An arginine, long and positively charged, projected from a helix beside a strand with an exposed backbone edge. Together they marked the site on the target, the toxin co-regulated pilus biosynthesis protein Q C-terminal domain-containing protein of Idiomarina tyrosinivorans. The binder was a nanobody, numbered here sequentially along its chain. All structures and binding outcomes came from computation rather than measurement.

Target sequence: MVSPKFALHKGPLQPQIERLLTAEFNVDTVDWQASPHHQWPTEFTVEAVSWRQVLGKILSAYKLQAVFYANRSAVIRYREQ

Starting nanobody: QVQLVESGGGLVQAGDSLRLSCAASGLRWSELYNGWFRQAPGREREFVASIDLEGNITYGTDSVKGRFAISRDNAKNTMYLQMNSLKPEDTAVYYCAANRDPFFPRKYKYWGQGTQVTVSS

Computed backbone of the complex, before any changes:
């Protein structure tokens, strides 16, 4: 079984997360409710046992969470404390 | 031995709120894949919500959008379902469920006994 891997590039975080959600999570619409200015600082490939874990590792670095709805939309927002 | 125990159900009026709790023993919610489910009489069991180990949330039906919120308190080893603006169509037995296997996270092995939620109009 091939482990999910997602290559991140130095640059804005938002378009990279939106690409991941569209490609691997069957998401049509992303509602980005966080700063558009977050930056990923390096070239790095995230690997985990599932795509949800890949996403979770990336988002947790920014205190972000994803909320998935049945209509193929997702909200990206800051975690509640 | 893993046990899941739901509580917080009851009879309420439309528009009311309830908070369901699922206390776990034998294992920690910080290590478990989880879900809330509900089953109304004569209907198939329906996935309501889950929160994964990394804190990402999934809701299973748009009919609860904006009204239900899942959360987890790892210190109390308890998972919650906050249900606001309840409607008669939310009437069901609500179950919490858990699984340990990261390769088959939706194959829930452990189930609670269920708690009845009845919403009268």
């Amino acid at each position: 079984m091939v482990s999910p891997k997602f290559a991140l590039h130095k640059g804005p975080l938002q378009p990279q997360i939106e690409r991941l959600l569209t490609a691997e999570f069957n998401v049509d619409t992303v509602d980005w409710q966080a700063s558009p200015h977050h930056q990923w600082p390096t070239e790095f490939t995230v690997e985990a046992v599932s795509w949800r874990q890949v996403l979770g590792k990336i988002l947790s670095a920014y205190k972000l969470q994803a909320v998935f709805y049945a209509n193929r939309s997702a909200v990206i927002r800051y975690r509640e404390q | 031995q893993v046990q899941l125990v739901e509580s917080g159900g009851g009879l309420v009026q439309a528009g009311d709120s309830l908070r369901l709790s699922c206390a776990a023993s034998g294992l920690r919610w910080s290590e478990l894949y989880n879900g809330w489910f509900r089953q109304a009489p004569g209907r198939e069991r329906e996935f309501v919500a889950s929160i994964d180990l990394e804190g990402n949330i999934t809701y299973g039906t748009d009919s609860v959008k904006g009204r239900f919120a899942i959360s987890r308190d790892n210190a109390k080893n308890t998972m919650y379902l906050q249900m606001n603006s309840l409607k008669p169509e939310d009437t069901a037995v609500y179950y919490c469920a858990a699984n340990r296997d990261p390769f088959f996270p939706r194959k829930y092995k452990y189930w609670g006994q269920g708690t009845q939620v009845t919403v009268s109009s």

At the outset, CDR2 residues I57 and Y59 paired backbone to backbone with the target's A66 and F68. Between them, binder T58 hydrogen-bonded to the arginine, target R52, and lay against F68. Each step edited the best design so far, called the parent sequence.

The first step changed that T to V at position 58, along with F to P at position 103, a CDR3 residue resting on target M1. Introducing these edits decreased the predicted affinity. V58 still touched F68 but had no hydroxyl to offer R52, and P103 made no lasting contact. Either loss could have been responsible.

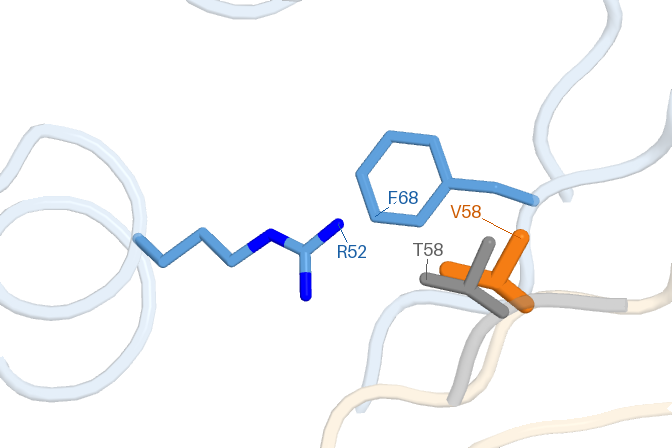
T to V at position 58 beside target R52 and F68, with the old side chain gray, the new one orange and target residues blue. In every panel, a dashed line is a polar contact in that particular model; the discussion ignores those that don't recur across predictions.

The second step combined T to E at position 58 with G to Q at position 55, where the CDR2 backbone hydrogen-bonded to target Q65. Seemingly, the variant's computed affinity was about the same as that of the parent sequence. E58 formed a salt bridge with R52 and stayed against F68, while Q55 kept the backbone bond and reached target R79. These additions brought no clear net benefit, so neither edit was kept.

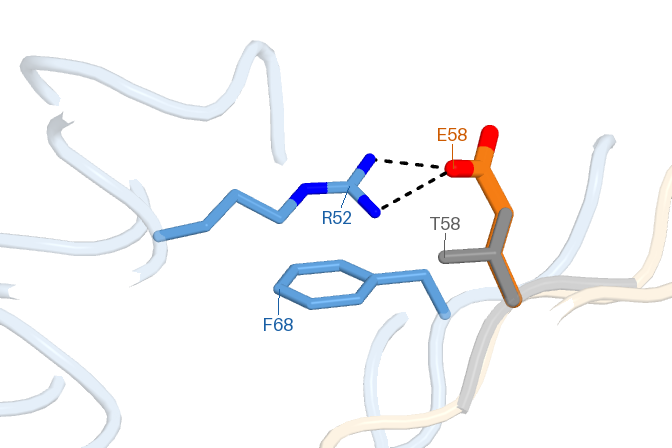
T to E at position 58, with target R52 and F68.

The third step changed F to I at position 103, replacing only the ring that lay on target M1. The modelled interaction kept roughly the strength of the parent sequence, which stayed in place. I103 had no steady partner, suggesting that the M1 contact was worth little.

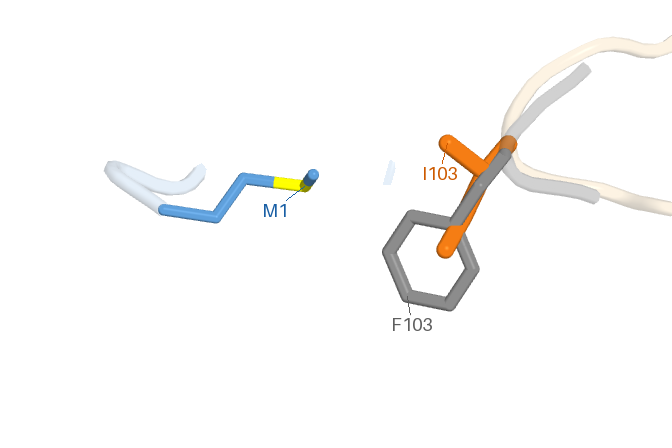
F to I at position 103, with target M1.

The fourth step changed Y to E at position 33, in CDR1, where the tyrosine hydrogen-bonded to target Q53. This edit increased the predicted affinity, and the variant became the parent sequence. E33 made no persistent contact, so direct interactions did not explain the gain. A negative charge near target R52 may have helped from a distance.

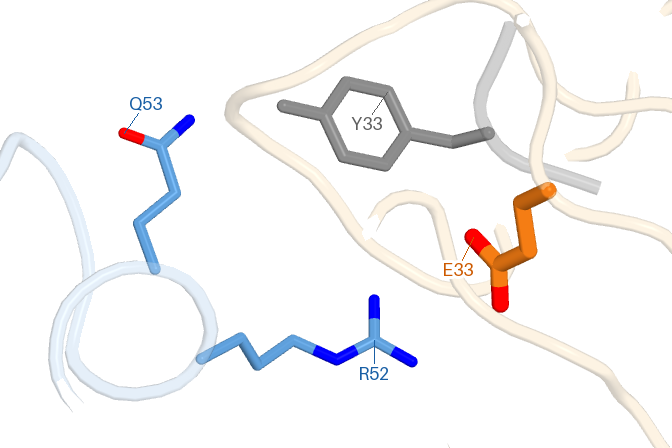
Y to E at position 33, with target R52 and Q53.

The fifth step changed that untethered E to Q at position 33, and G to T at position 55, whose backbone bonded to target Q65. The variant's computed affinity appeared far lower than that of the parent sequence, and it could not be placed reliably on the target. Removing the charge might have mattered, as might putting a branched side chain into a loop where glycine allowed unusual backbone angles.

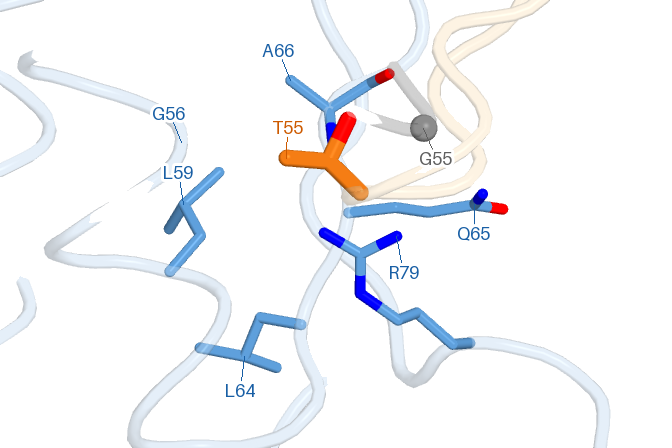
G to T at position 55, overlaid on the parent's pose near target L59, Q65, A66 and R79.

The sixth step changed E to H at position 54. The CDR2 glutamate lay against Q53 and G56 of the target helix, and its backbone bonded to target R79. The modelled interaction lost much strength against the parent sequence, and no dependable binding geometry emerged. With target R52, K57 and R79 nearby, an acid plausibly suited this spot better than a largely neutral ring.

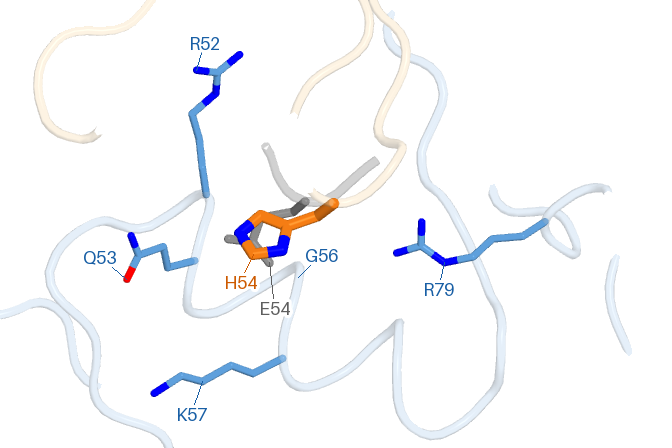
E to H at position 54, overlaid on the parent's pose near target R52, Q53, G56, K57 and R79.

The seventh step changed T to Y at position 58, where the threonine by then touched only target F68. Introducing this edit greatly increased the predicted affinity, and it was carried forward. Y58 hydrogen-bonded to R52 and packed against both R52 and F68. Binder I57 also gained contact with target Q65, and Y59 extended its backbone pairing to target A70, although binder D52 lost a salt bridge with R52. Tyrosine probably succeeded by offering a broad face to the arginine and the phenyl ring while still supplying a polar tip.

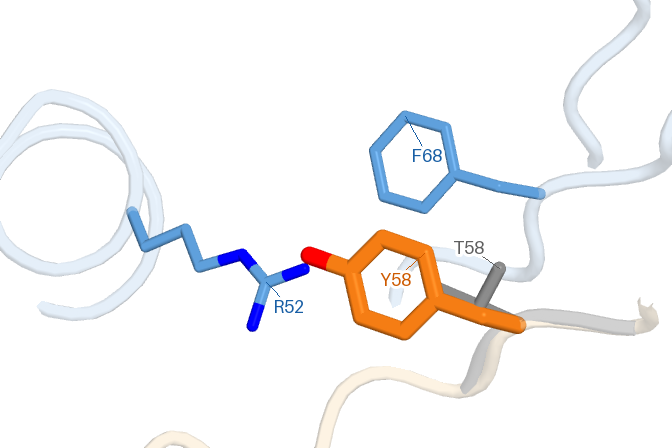
T to Y at position 58, with target R52 and F68.

The eighth step changed P to S at position 105, where the CDR3 proline leaned on target R52. Seemingly, the variant's computed affinity was lower than that of the parent sequence. S105 held no steady contact, and binder I57 lost touch with target Q65. Proline likely provided both a nonpolar surface for the arginine and stiffness for the loop.

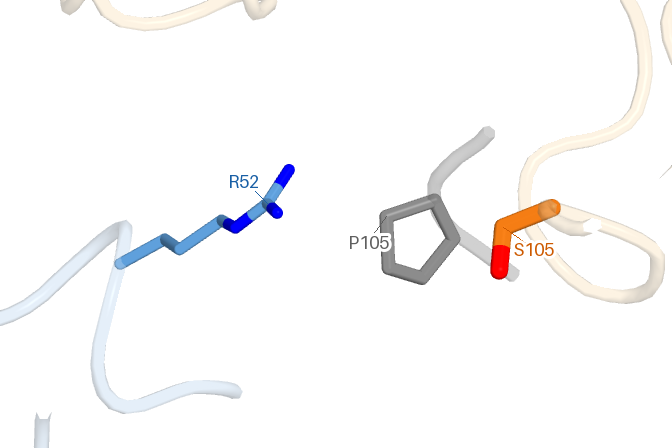
P to S at position 105, with target R52.

The ninth step changed Y to V at position 59 and R to D at position 106. Y59 covered target V67 and Y69 and paired with the backbone of F68 and A70, while R106, in CDR3, sat near the like charge of target R52. The modelled interaction weakened sharply against the parent sequence. V59 kept Y69 and the F68 bond but lost V67 and A70, and D106 found no partner. Binder I57 and D62 also lost contacts with target Q65 and N71, respectively. Any relief of repulsion was apparently outweighed, though the two edits were not separated.

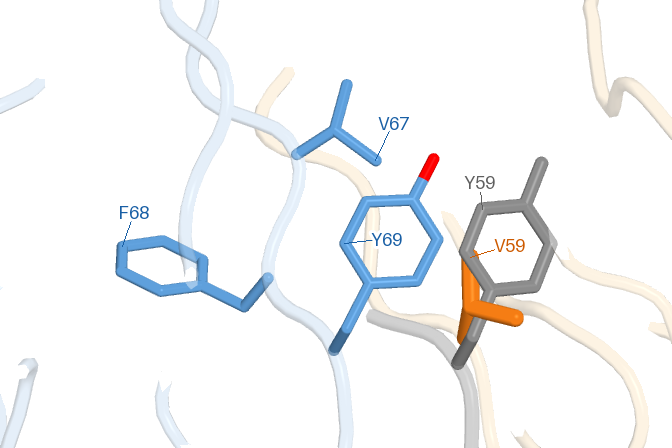
Y to V at position 59, with target V67, F68 and Y69.

The tenth step changed E to F at position 54 and Y to A at position 58, replacing the acid on target Q53 and G56 and the ring on R52 and F68. Together these edits greatly decreased the predicted affinity. F54 still lay on the helix but lacked the backbone bond to R79, while A58 only grazed F68 and no longer reached R52. Binder I57 and D62 again lost contacts. Both the missing charge and the missing ring could have contributed.

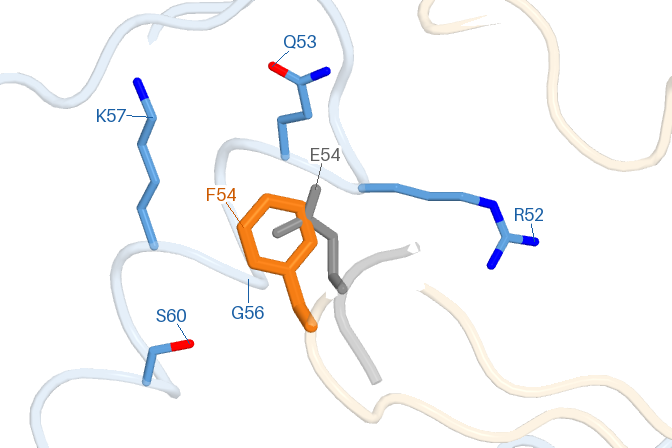
E to F at position 54, with target R52, Q53, G56, K57 and S60.

The eleventh step changed I to F at position 57 and F to T at position 103. I57 rested on target Q65 and V67 and paired with the backbone of A66 and F68, whereas F103 by then had no steady contact. The variant's computed affinity appeared higher, and it became the parent sequence with both edits. F57 kept the same partners, T103 remained free, and binder G55 lost its bond to Q65. The larger ring may have covered the strand more fully, but the contacts did not show which edit helped.

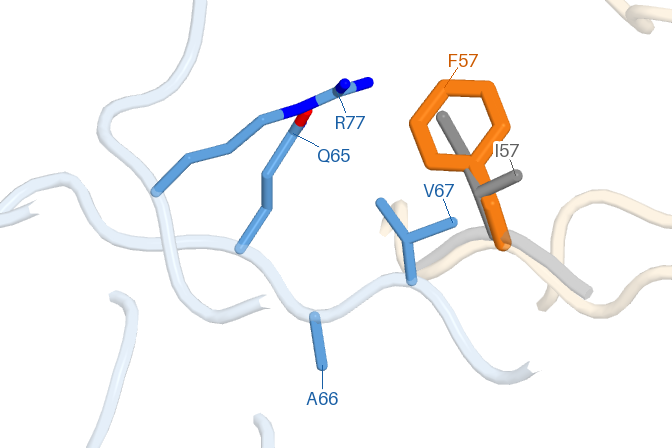
I to F at position 57, with target Q65, A66, V67 and R77.

The twelfth step changed Y to T at position 58, exchanging the ring on target R52 and F68 for the original residue. The modelled interaction lost much strength against the parent sequence, and the variant had no convincing placement. Threonine had sufficed for a pose earlier, so the design seemed to have grown more dependent on tyrosine.

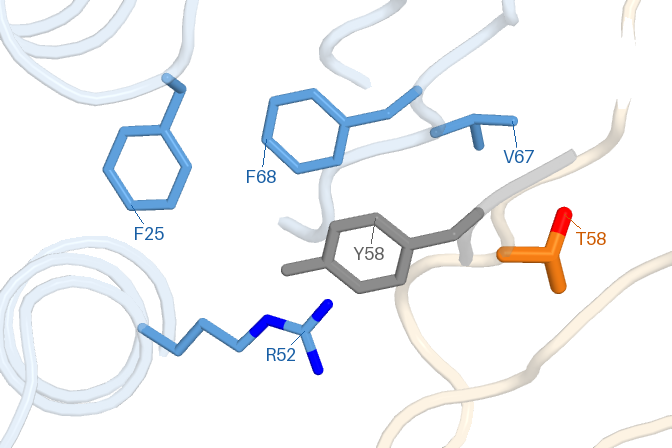
Y to T at position 58, overlaid on the parent's pose near target F25, R52, V67 and F68.

The thirteenth step paired the same Y to T at position 58 with F to I at position 57, where the ring lay on target Q65 and V67. Introducing both edits greatly decreased the predicted affinity. The binder shifted, leaving I57 without steady contact and T58 touching only R52. Binder E33 lost a salt bridge it had by then formed with R52, binder D52 left that arginine, and Y59 lost its bond to A70. Restoring isoleucine evidently did not make up for the absent tyrosine.

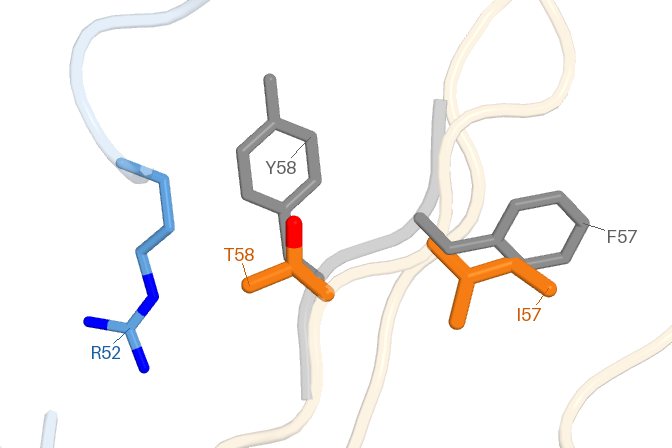
F to I at position 57 and Y to T at position 58 near target R52, with the old binder overlaid on the new pose.

The fourteenth step changed Y to V at position 58, again replacing the residue against target R52 and F68. Seemingly, the variant's computed affinity was far below that of the parent sequence. V58 took over the former contacts of F57, as though CDR2 had slipped one residue along the target strand. New polar contacts formed, including a salt bridge from binder D52 to R52, but E33 lost its own, and E54 left target Q53. The tyrosine had probably helped hold the strands in register.

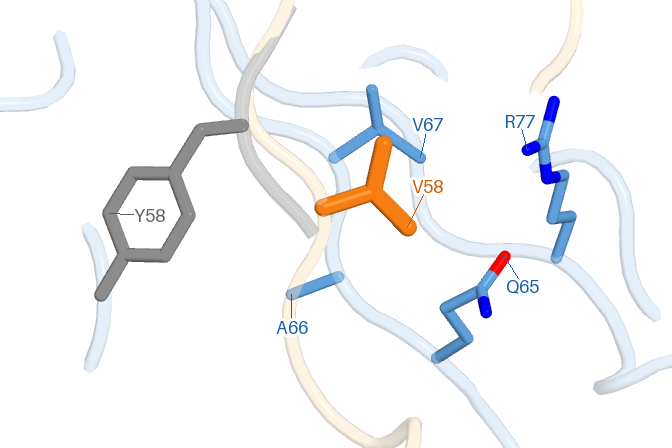
Y to V at position 58 near target Q65, A66, V67 and R77, with the old binder overlaid on the new pose.

The fifteenth step changed Y to Q at position 59, where the ring spanned target V67 and Y69. The modelled interaction was much weaker than that of the parent sequence. Q59 retained Y69 and the backbone bond to F68 but lost V67 and A70. A slender polar chain was likely a poor cover for this largely nonpolar patch.

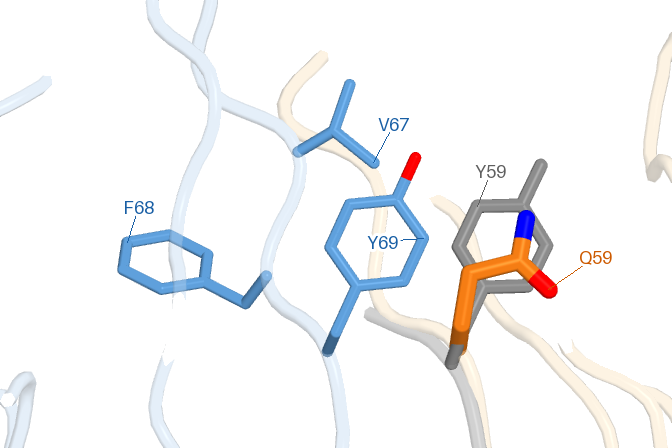
Y to Q at position 59, with target V67, F68 and Y69.

The sixteenth step changed Y to I at position 59, placing a branched hydrocarbon over the same target V67 and Y69. This edit greatly decreased the predicted affinity. I59 preserved the backbone pairing with F68 and A70 and still touched Y69, yet missed V67, as valine and glutamine had. The tyrosine's reach and flat shape therefore seemed to matter beyond hydrophobicity alone.

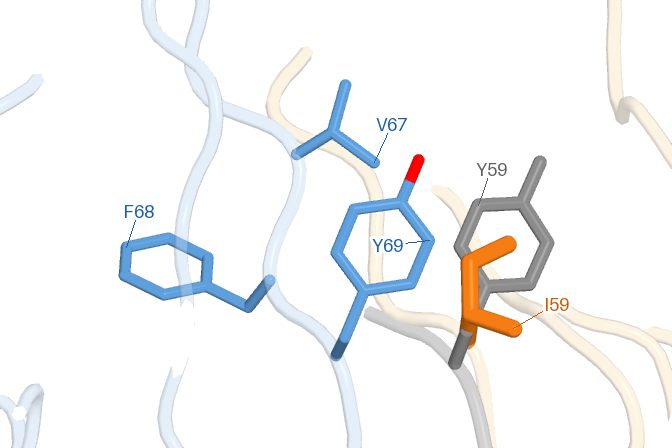
Y to I at position 59, with target V67, F68 and Y69.

The best design overall came from the eleventh step and carried E33, F57, Y58 and T103. It had a confidently modelled interface and was predicted to bind far better than the starting nanobody.

Final nanobody: QVQLVESGGGLVQAGDSLRLSCAASGLRWSELENGWFRQAPGREREFVASIDLEGNFYYGTDSVKGRFAISRDNAKNTMYLQMNSLKPEDTAVYYCAANRDPTFPRKYKYWGQGTQVTVSS

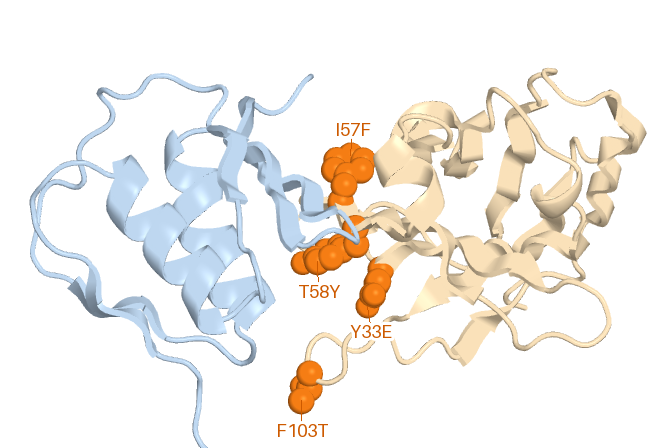
The final complex, with the target pale blue, the binder pale orange and side chains that differ from the start as orange spheres.

For this target, the predictions favored a CDR2 backbone paired with target A66, F68 and A70 and bearing aromatic side chains. Tyrosine was preferred at position 58, against target R52 and F68, and at position 59, across V67 and Y69. Phenylalanine suited position 57, over Q65 and V67, although its gain was not separated from the edit at position 103, which made no steady contact. Around the target helix, the predictions favored glutamate at position 33 to pair with R52, glutamate at position 54 against Q53 and G56, and proline at position 105 against R52. They argued against smaller or nonaromatic residues at positions 58 and 59, against serine at position 105, and against giving up either glutamate, with the evidence firmest for keeping the two tyrosines.